Student: Which surface of the target, 6-carboxy-5,6,7,8-tetrahydropterin synthase, does the binder cover? Here are the sequences.

Target: MRIKVYKEFNFSAAHKLVDYNGECANLHGHTYKLGVAVSGSVGENSMVIDFKVLKNIVEERVVSKLDHKYLNDIIHNPTAERVCEWILDELKDYMPESVNLEFIRLWESETSYVEISLK

Starting binder: GKATQEEMAEVLRKKRIDGAASFLKDAGKPEDLSKGFPPEFVRDLFESQKELIRELLKEDLTERERDILEQALELLKKQQKAWEEYVRSQ

Modelled complex:
């Protein structure tokens, strides 16, 4: 039996939107919420994954690289969708072999998110 | 010689760092940088941009590219100082 484990993270970052006319819009800041879900079997320690291990992976691979940064330096055309894709690429090869990455959810506001579901 | 902001932006774009080129243009307008952002967040953005240029300076560069990037770094330092003075005066 496989059990899904989910953890949320926050980071604040700035980005700049380019309008239809090719002119740069004003610099905008967001506090993003990132949800990461993994799945696996319960191990001998009664866990699928230690939440501290999941936390350290996401903090090192994603949050430390995006928090208080200008996203346009890191990600081309950083819409919520492109940021979410970048996050997937940063995480997909760094999960322990005992778990599978299930989905990534990126909230751009309290009411709006983008999600990438694997499979 | 002294590089223009356009020359700085062109070198940054050639290095595929479009964000840095865009930030350099906005950083000359301290009131715009202060809109809706805490001062520490803006300070961290400046530090991030300076570090980006410092990392580029470690690459294999022509003498002109190095000179332009060093001038861009100095411009960012001046812009950050001007922004800090603006915030202090508010």
């Amino acid at each position: 039996m496989r059990i899904k484990v989910y953890k949320e993270f926050n980071f604040s970052a700035a980005h700049k939107l380019v309008d239809y006319n090719g002119e740069c819009a004003n610099l905008h800041g967001h506090t993003y919420k990132l949800g990461v879900a993994v799945s696996g079997s319960v191990g001998e320690n009664s866990m699928v994954i230690d939440f501290k291990v999941l936390k350290n992976i996401v903090e090192e691979r994603v949050v430390s690289k995006l928090d208080h940064k200008y996203l346009n330096d890191i990600i081309h055309n950083p819409t919520a969708e492109r940021v979410c894709e970048w996050i997937l690429d940063e995480l997909k090869d760094y999960m322990p072999e005992s778990v599978n990455l299930e989905f990534i959810r990126l909230w751009e506001s309290e009411t709006s998110y983008v999600e990438i579901s694997l499979k | 010689g002294k590089a223009t902001q356009e020359e700085m932006a062109e070198v940054l774009r050639k290095k595929r760092i479009d964000g840095a080129a865009s930030f350099l243009k906005d950083a000359g307008k301290p009131e715009d940088l202060s809109k809706g952002f805490p001062p520490e967040f803006v300070r961290d953005l400046f530090e991030s941009q300076k570090e980006l240029i410092r990392e580029l300076l470690k690459e294999d560069l022509t003498e002109r590219e190095r000179d332009i990037l060093e001038q861009a770094l100095e411009l960012l330092k001046k812009q950050q100082k001007a922004w800090e003075e603006y915030v202090r005066s508010q």

Tutor: The modelled site takes in the target's strand residues S12 to A14, H28 and G29, the loops around K16, L27 and Y70, and a short helix from N72 to I74. All structures and outcomes here are computed, and no binding has been measured. Each variant is compared with the reference, the best design so far. That is initially the starting binder, which has no reliable placement on the target.

Student: What does D44Q+Q49F do, in the binder's third helix?

Tutor: It gives a poorer predicted binder. It removes a negative charge and trades an amide for an aromatic ring, but neither design docks convincingly, so contacts cannot explain the result.

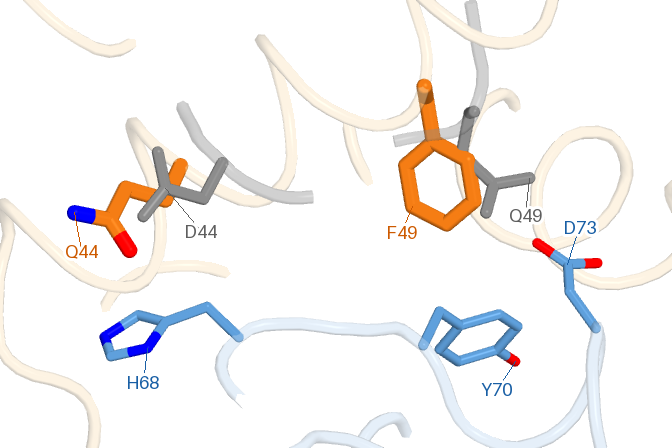
D44Q+Q49F near target H68, Y70 and D73, with old side chains gray, new ones orange and target residues blue. Throughout, dashed lines are the polar contacts of just the one model drawn; the text goes by what most predictions agree on, which may be fewer bonds.

Student: And L33F, in the second helix?

Tutor: This variant is predicted to bind more weakly. The side chain stays hydrophobic and grows bulkier, and the binder's position remains uncertain.

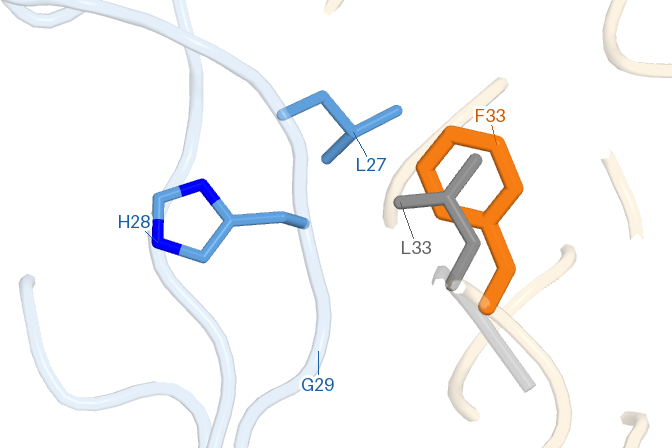
L33F near target L27, H28 and G29, with the old binder laid onto the new pose.

Student: What about L45I, in the third helix?

Tutor: Predicted binding is weaker. Isoleucine is the same size as leucine but branches next to the backbone, which helices generally tolerate less well. Without a dependable complex, that is only a possible reason.

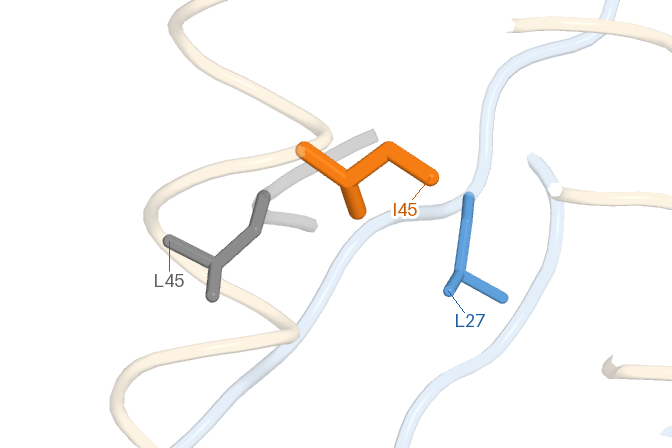
L45I near target L27, with the old binder laid onto the new pose.

Student: And L45W at the same position?

Tutor: It is also a poorer predicted binder. Neither a reshaped side chain nor a much larger one settles the binder on the target, so leucine stays.

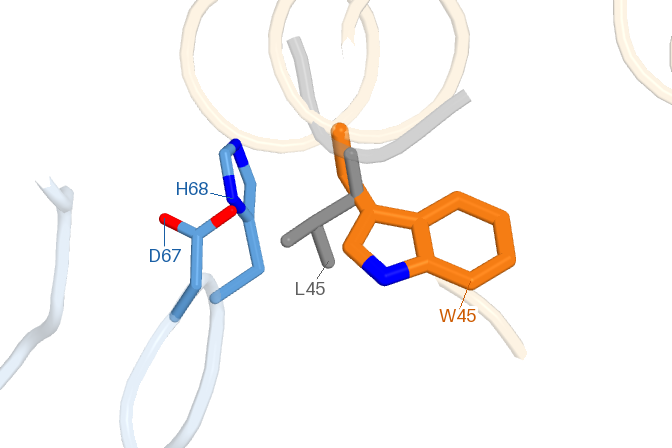
L45W near target D67 and H68, with the old binder laid onto the new pose.

Student: How does G19F+F37N fare?

Tutor: The pair is predicted to bind more weakly. The first helix gains a ring and a loop loses one. The placement is still unresolved, and the two effects cannot be separated.

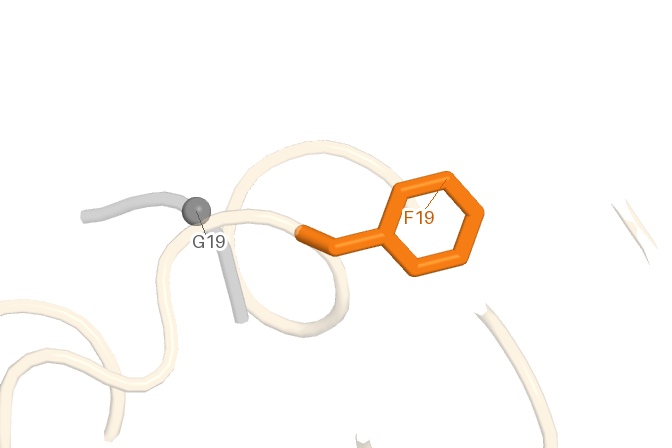
G19F, with the old binder laid onto the new pose and no target residue close enough to draw.

Student: What happens with F23S, in the first helix?

Tutor: The result is a poorer predicted binder. A small hydroxyl side chain replaces a large hydrophobic one, though there are no trustworthy contacts to say what is lost.

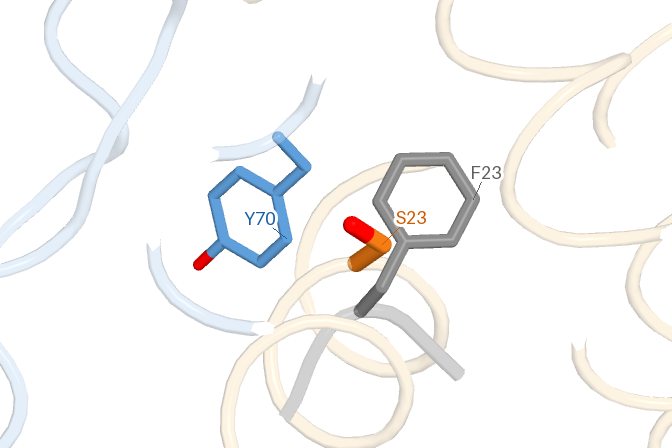
F23S beside target Y70.

Student: What about K15R+P38E?

Tutor: This one is predicted to bind more tightly and becomes the reference. The binder now has a credible position, yet neither R15, in its first helix, nor E38, in a loop, touches the target consistently. Arginine keeps the positive charge, while glutamate adds a negative one and frees the backbone from proline's ring. The contacts do not explain the gain, and either change could be responsible.

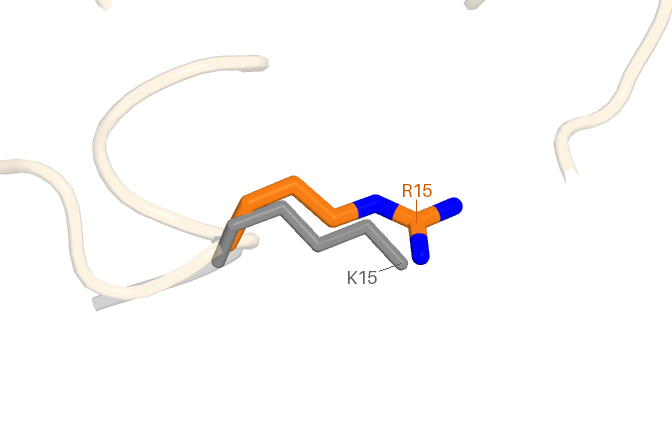
K15R, with no target residue close enough to draw.

Student: On that reference, what does F23V+F41H do?

Tutor: It makes a far poorer predicted binder. In the reference, binder F23 rests against target Y70, and binder F41, in the third helix, lies across target S12, A13, A14 and H68. Valine is shorter and histidine more polar, and the variant has no secure placement. Lost hydrophobic packing is a likely cause, though I cannot apportion it between the two.

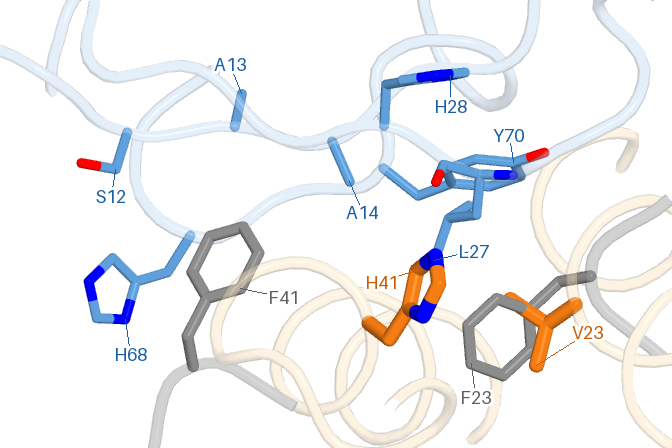
F23V+F41H laid onto the earlier design's pose, with target S12, A13, A14, L27, H28, H68 and Y70.

Student: And Q49N?

Tutor: It is predicted to bind much more weakly. Binder Q49 hydrogen-bonds to target D73, whereas the variant cannot be placed reliably. Asparagine keeps the amide but is one carbon shorter, so it may not reach.

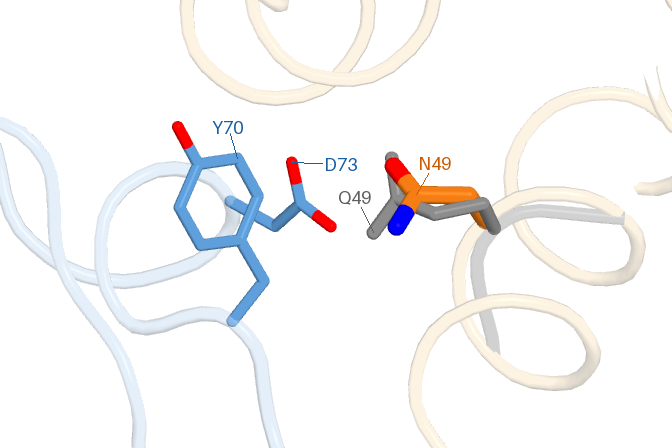
Q49N near target Y70 and D73.

Student: How does Q49V compare with the reference?

Tutor: Valine gives a poorer predicted binder, again with uncertain docking, though the drop is smaller than with asparagine. Its side chain cannot hydrogen-bond to target D73. Both results suggest that glutamine's length and polar tip suit this spot, but the contacts do not say why valine costs less.

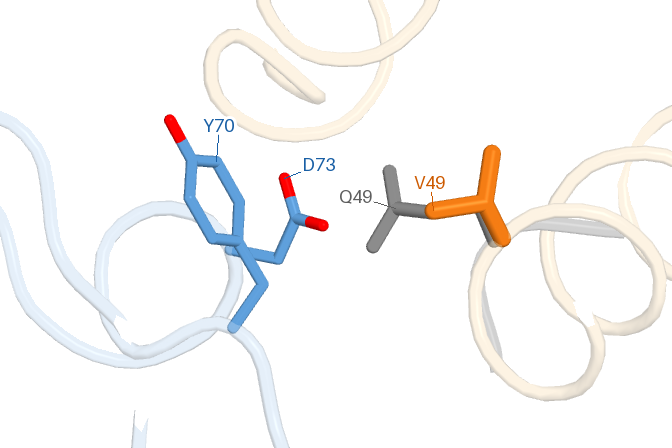
Q49V near target Y70 and D73.

Student: What about G19Y, in the first helix?

Tutor: Predicted binding is far weaker. Binder G19 just grazes target Y70, N72 and D73, and with tyrosine the complex is no longer well defined. Glycine probably lets the helix approach closely where a ring has no room.

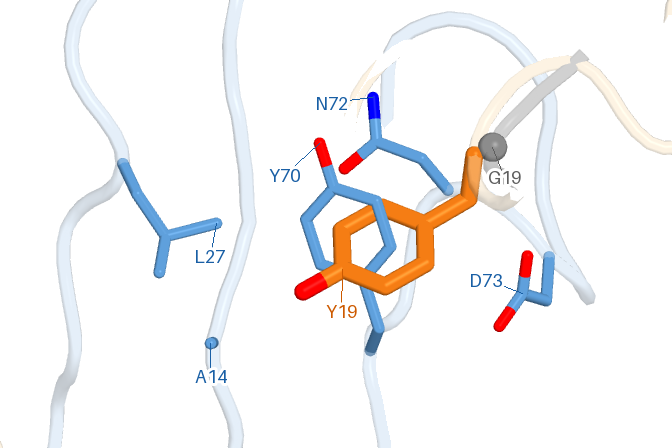
G19Y laid onto the earlier design's pose, with target A14, L27, Y70, N72 and D73.

Student: And S22A, a turn further along?

Tutor: That is a poorer predicted binder. Binder S22 forms a hydrogen bond with target Y70. Alanine lacks the hydroxyl, and the placement becomes doubtful, which suggests that this small polar group helps position the helix.

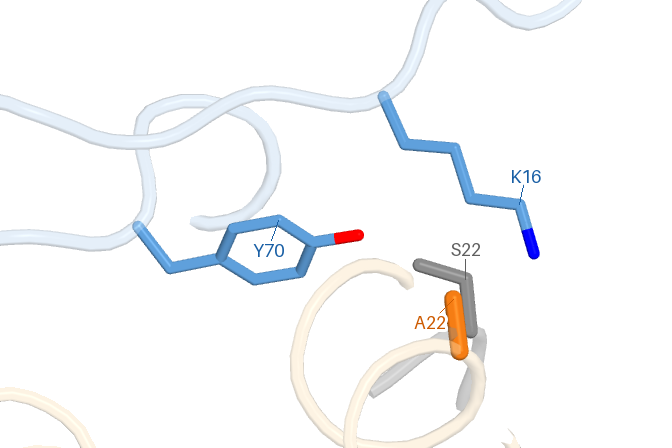
S22A near target K16 and Y70.

Student: What comes of F37Q+F41W?

Tutor: The variant is predicted to bind far more weakly and has no settled position. Binder F37 reaches from its loop to cover target L27, H28 and G29, while binder F41 covers the S12 to A14 strand and H68. Glutamine may give up useful packing and tryptophan may be too large, but this pair does not isolate either effect.

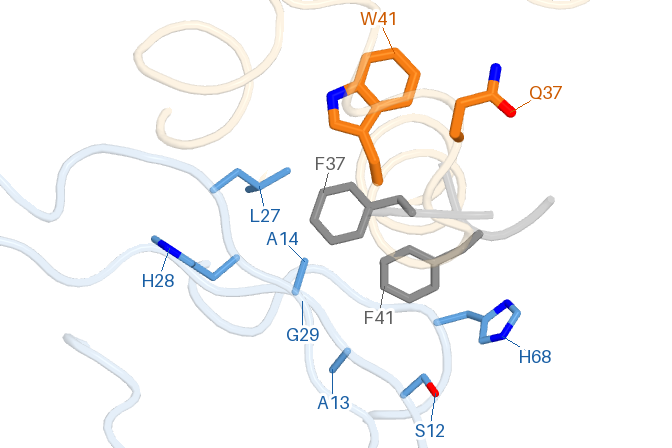
F37Q+F41W laid onto the earlier design's pose, with target S12, A13, A14, L27, H28, G29 and H68.

Student: Back at binder position 22, what does S22G do?

Tutor: It yields a much poorer predicted binder, with no dependable docking. Like alanine, glycine has no hydroxyl to offer target Y70. It also makes a helix more flexible, which could explain the larger loss.

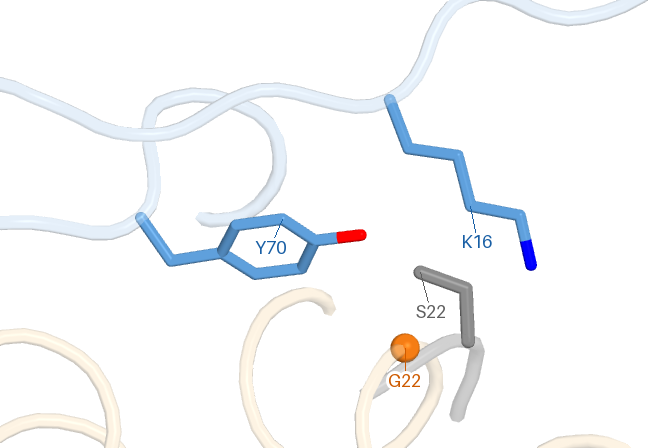
S22G laid onto the earlier design's pose, with target K16 and Y70.

Student: How about M8Q+D26E, both in the first helix?

Tutor: This is a better predicted binder, and both changes are carried forward. Binder position 8 makes no lasting contact with either side chain. Binder D26 lies against target K16 and forms a salt bridge with it, whereas E26 keeps only the packing. Elsewhere, binder Q49 gains packing against target Y70, binder L45 loses it, and the backbone of binder A20 loses a hydrogen bond to target D73.

Student: So where does the gain come from?

Tutor: These contacts do not show it. Glutamate generally suits a helix better than aspartate, and glutamine suits an exposed position, but neither change appears alone.

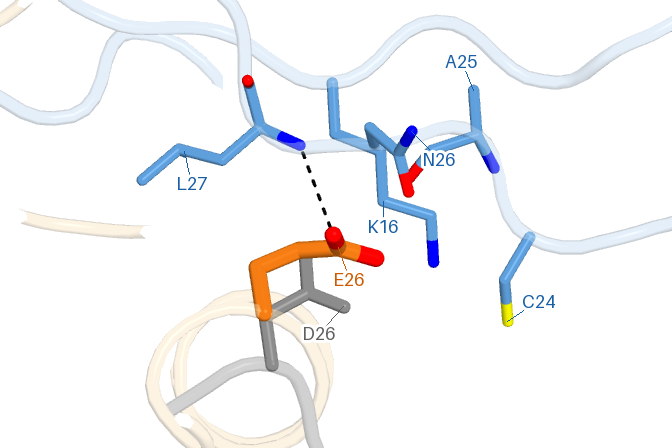
D26E near target K16, C24, A25, N26 and L27.

Student: What does G28Q do, at the end of that helix?

Tutor: It is predicted to bind more tightly, so it becomes the reference. Binder G28 has no regular target contact, while Q28 brushes target N26 and L27. Binder R15 gains a hydrogen bond to the backbone of target I74, and the backbone of binder F23 gains one to target K16. Meanwhile, target K16 loses a hydrogen bond from binder S22 and packing from binder E26, and binder F41 leaves target A14. Glutamine's own contact is so light that a firmer or shifted helix may be the explanation.

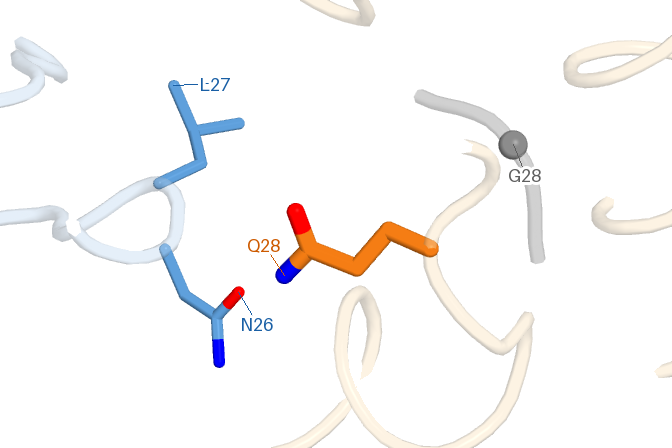
G28Q near target N26 and L27.

Student: And A20V, in the middle of the same helix?

Tutor: Valine makes a better predicted binder and is kept. Binder A20 only skims target D73, whereas V20 hydrogen-bonds to it through the backbone. Binder R15 trades its bond to the backbone of target I74 for bonds to the backbone of N72 and to H76. Binder S22 gains packing against target Y70, while the backbones of binder S22 and F23 lose their bonds to target K16. Alanine makes the same D73 bond in an earlier reference, so valine probably helps indirectly, by adjusting how the helix sits.

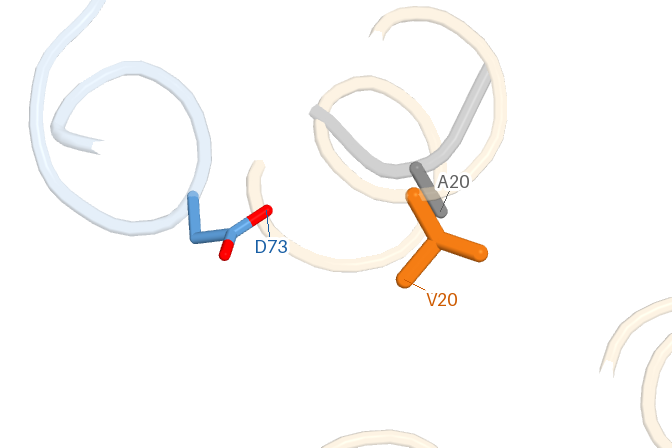
A20V beside target D73.

Student: What about S48F, in the third helix?

Tutor: It is a far poorer predicted binder. Binder S48 sits at the edge of contact with target H68 and K69, and with phenylalanine the placement becomes unreliable. As at binder G19, a light contact may mark a narrow gap that a ring cannot enter.

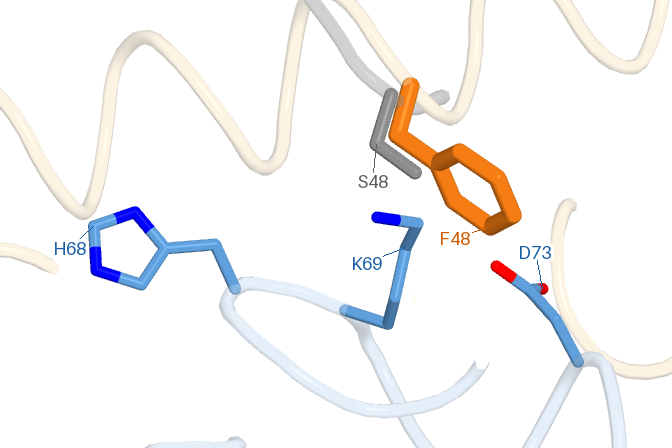
S48F near target H68, K69 and D73.

Student: And K29N+F41M?

Tutor: The pair is predicted to bind more weakly, though the binder stays docked. Binder position 29, in a loop, makes no consistent target contact before or after. Binder F41 covers target S12, A13, A14 and H68, whereas M41 reaches only A13 and H68. Binder Q49 gains packing against target Y70. A flexible chain may cover this patch less well than a flat ring, but K29N could also contribute.

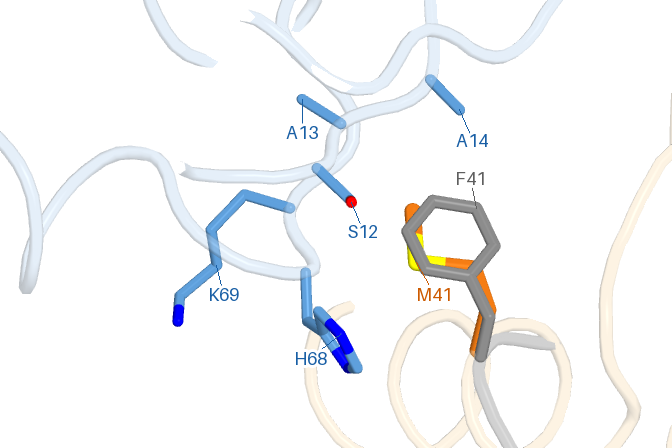
F41M near target S12, A13, A14, H68 and K69.

Student: Which design is best overall?

Tutor: The one carrying M8Q+K15R+A20V+D26E+G28Q+P38E. It is a far better predicted binder than the start, with a confidently modelled interface.

Final binder: GKATQEEQAEVLRKRRIDGVASFLKEAQKPEDLSKGFEPEFVRDLFESQKELIRELLKEDLTERERDILEQALELLKKQQKAWEEYVRSQ

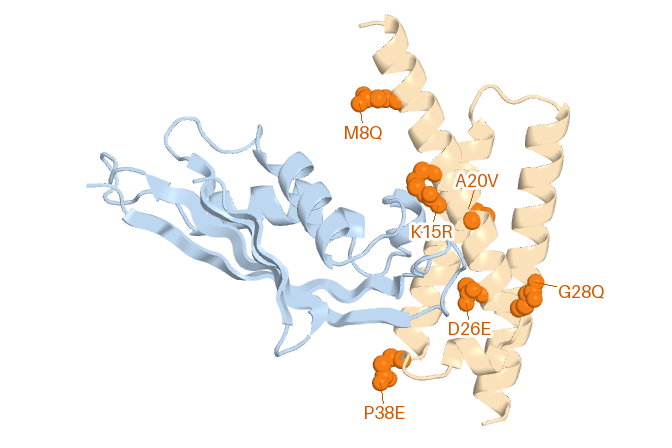
The whole final complex, with the target pale blue, the binder pale orange and side chains that differ from the start as orange spheres.

Student: So what does this target want from a binder?

Tutor: The predictions favor a hydrophobic center with polar contacts around it. Binder F23 packs against target Y70, F37 against target L27 to G29, and F41 against target S12 to A14 and H68. Binder L45 meets target A14, K69 and Y70, and binder L52 meets target D73. Every variant replacing one of those phenylalanines or L45 fares worse, although most involve paired changes or an uncertain starting placement.

Among the polar contacts, binder R15 lies along target I74 to H76 and hydrogen-bonds to H76 and the backbone of N72. The backbone of binder V20 bonds to target D73, binder S22 to target Y70, and binder D44 to target H68. In the final model, binder E26 does form a salt bridge with target K16, and it also bonds to the backbone of target L27. These positions appear to suit a long positive side chain at 15, a small hydroxyl at 22 and acids at 26 and 44. Glutamine is favored at binder position 49, although it is not among the final model's main contacts.

Student: And what should a design avoid?

Tutor: The predictions disfavor removing the hydroxyl at binder position 22, shortening the side chain at 49, and thinning the aromatic packing. They also argue against large rings at binder positions 19 and 48, where small residues appear to let the helices lie close to the target.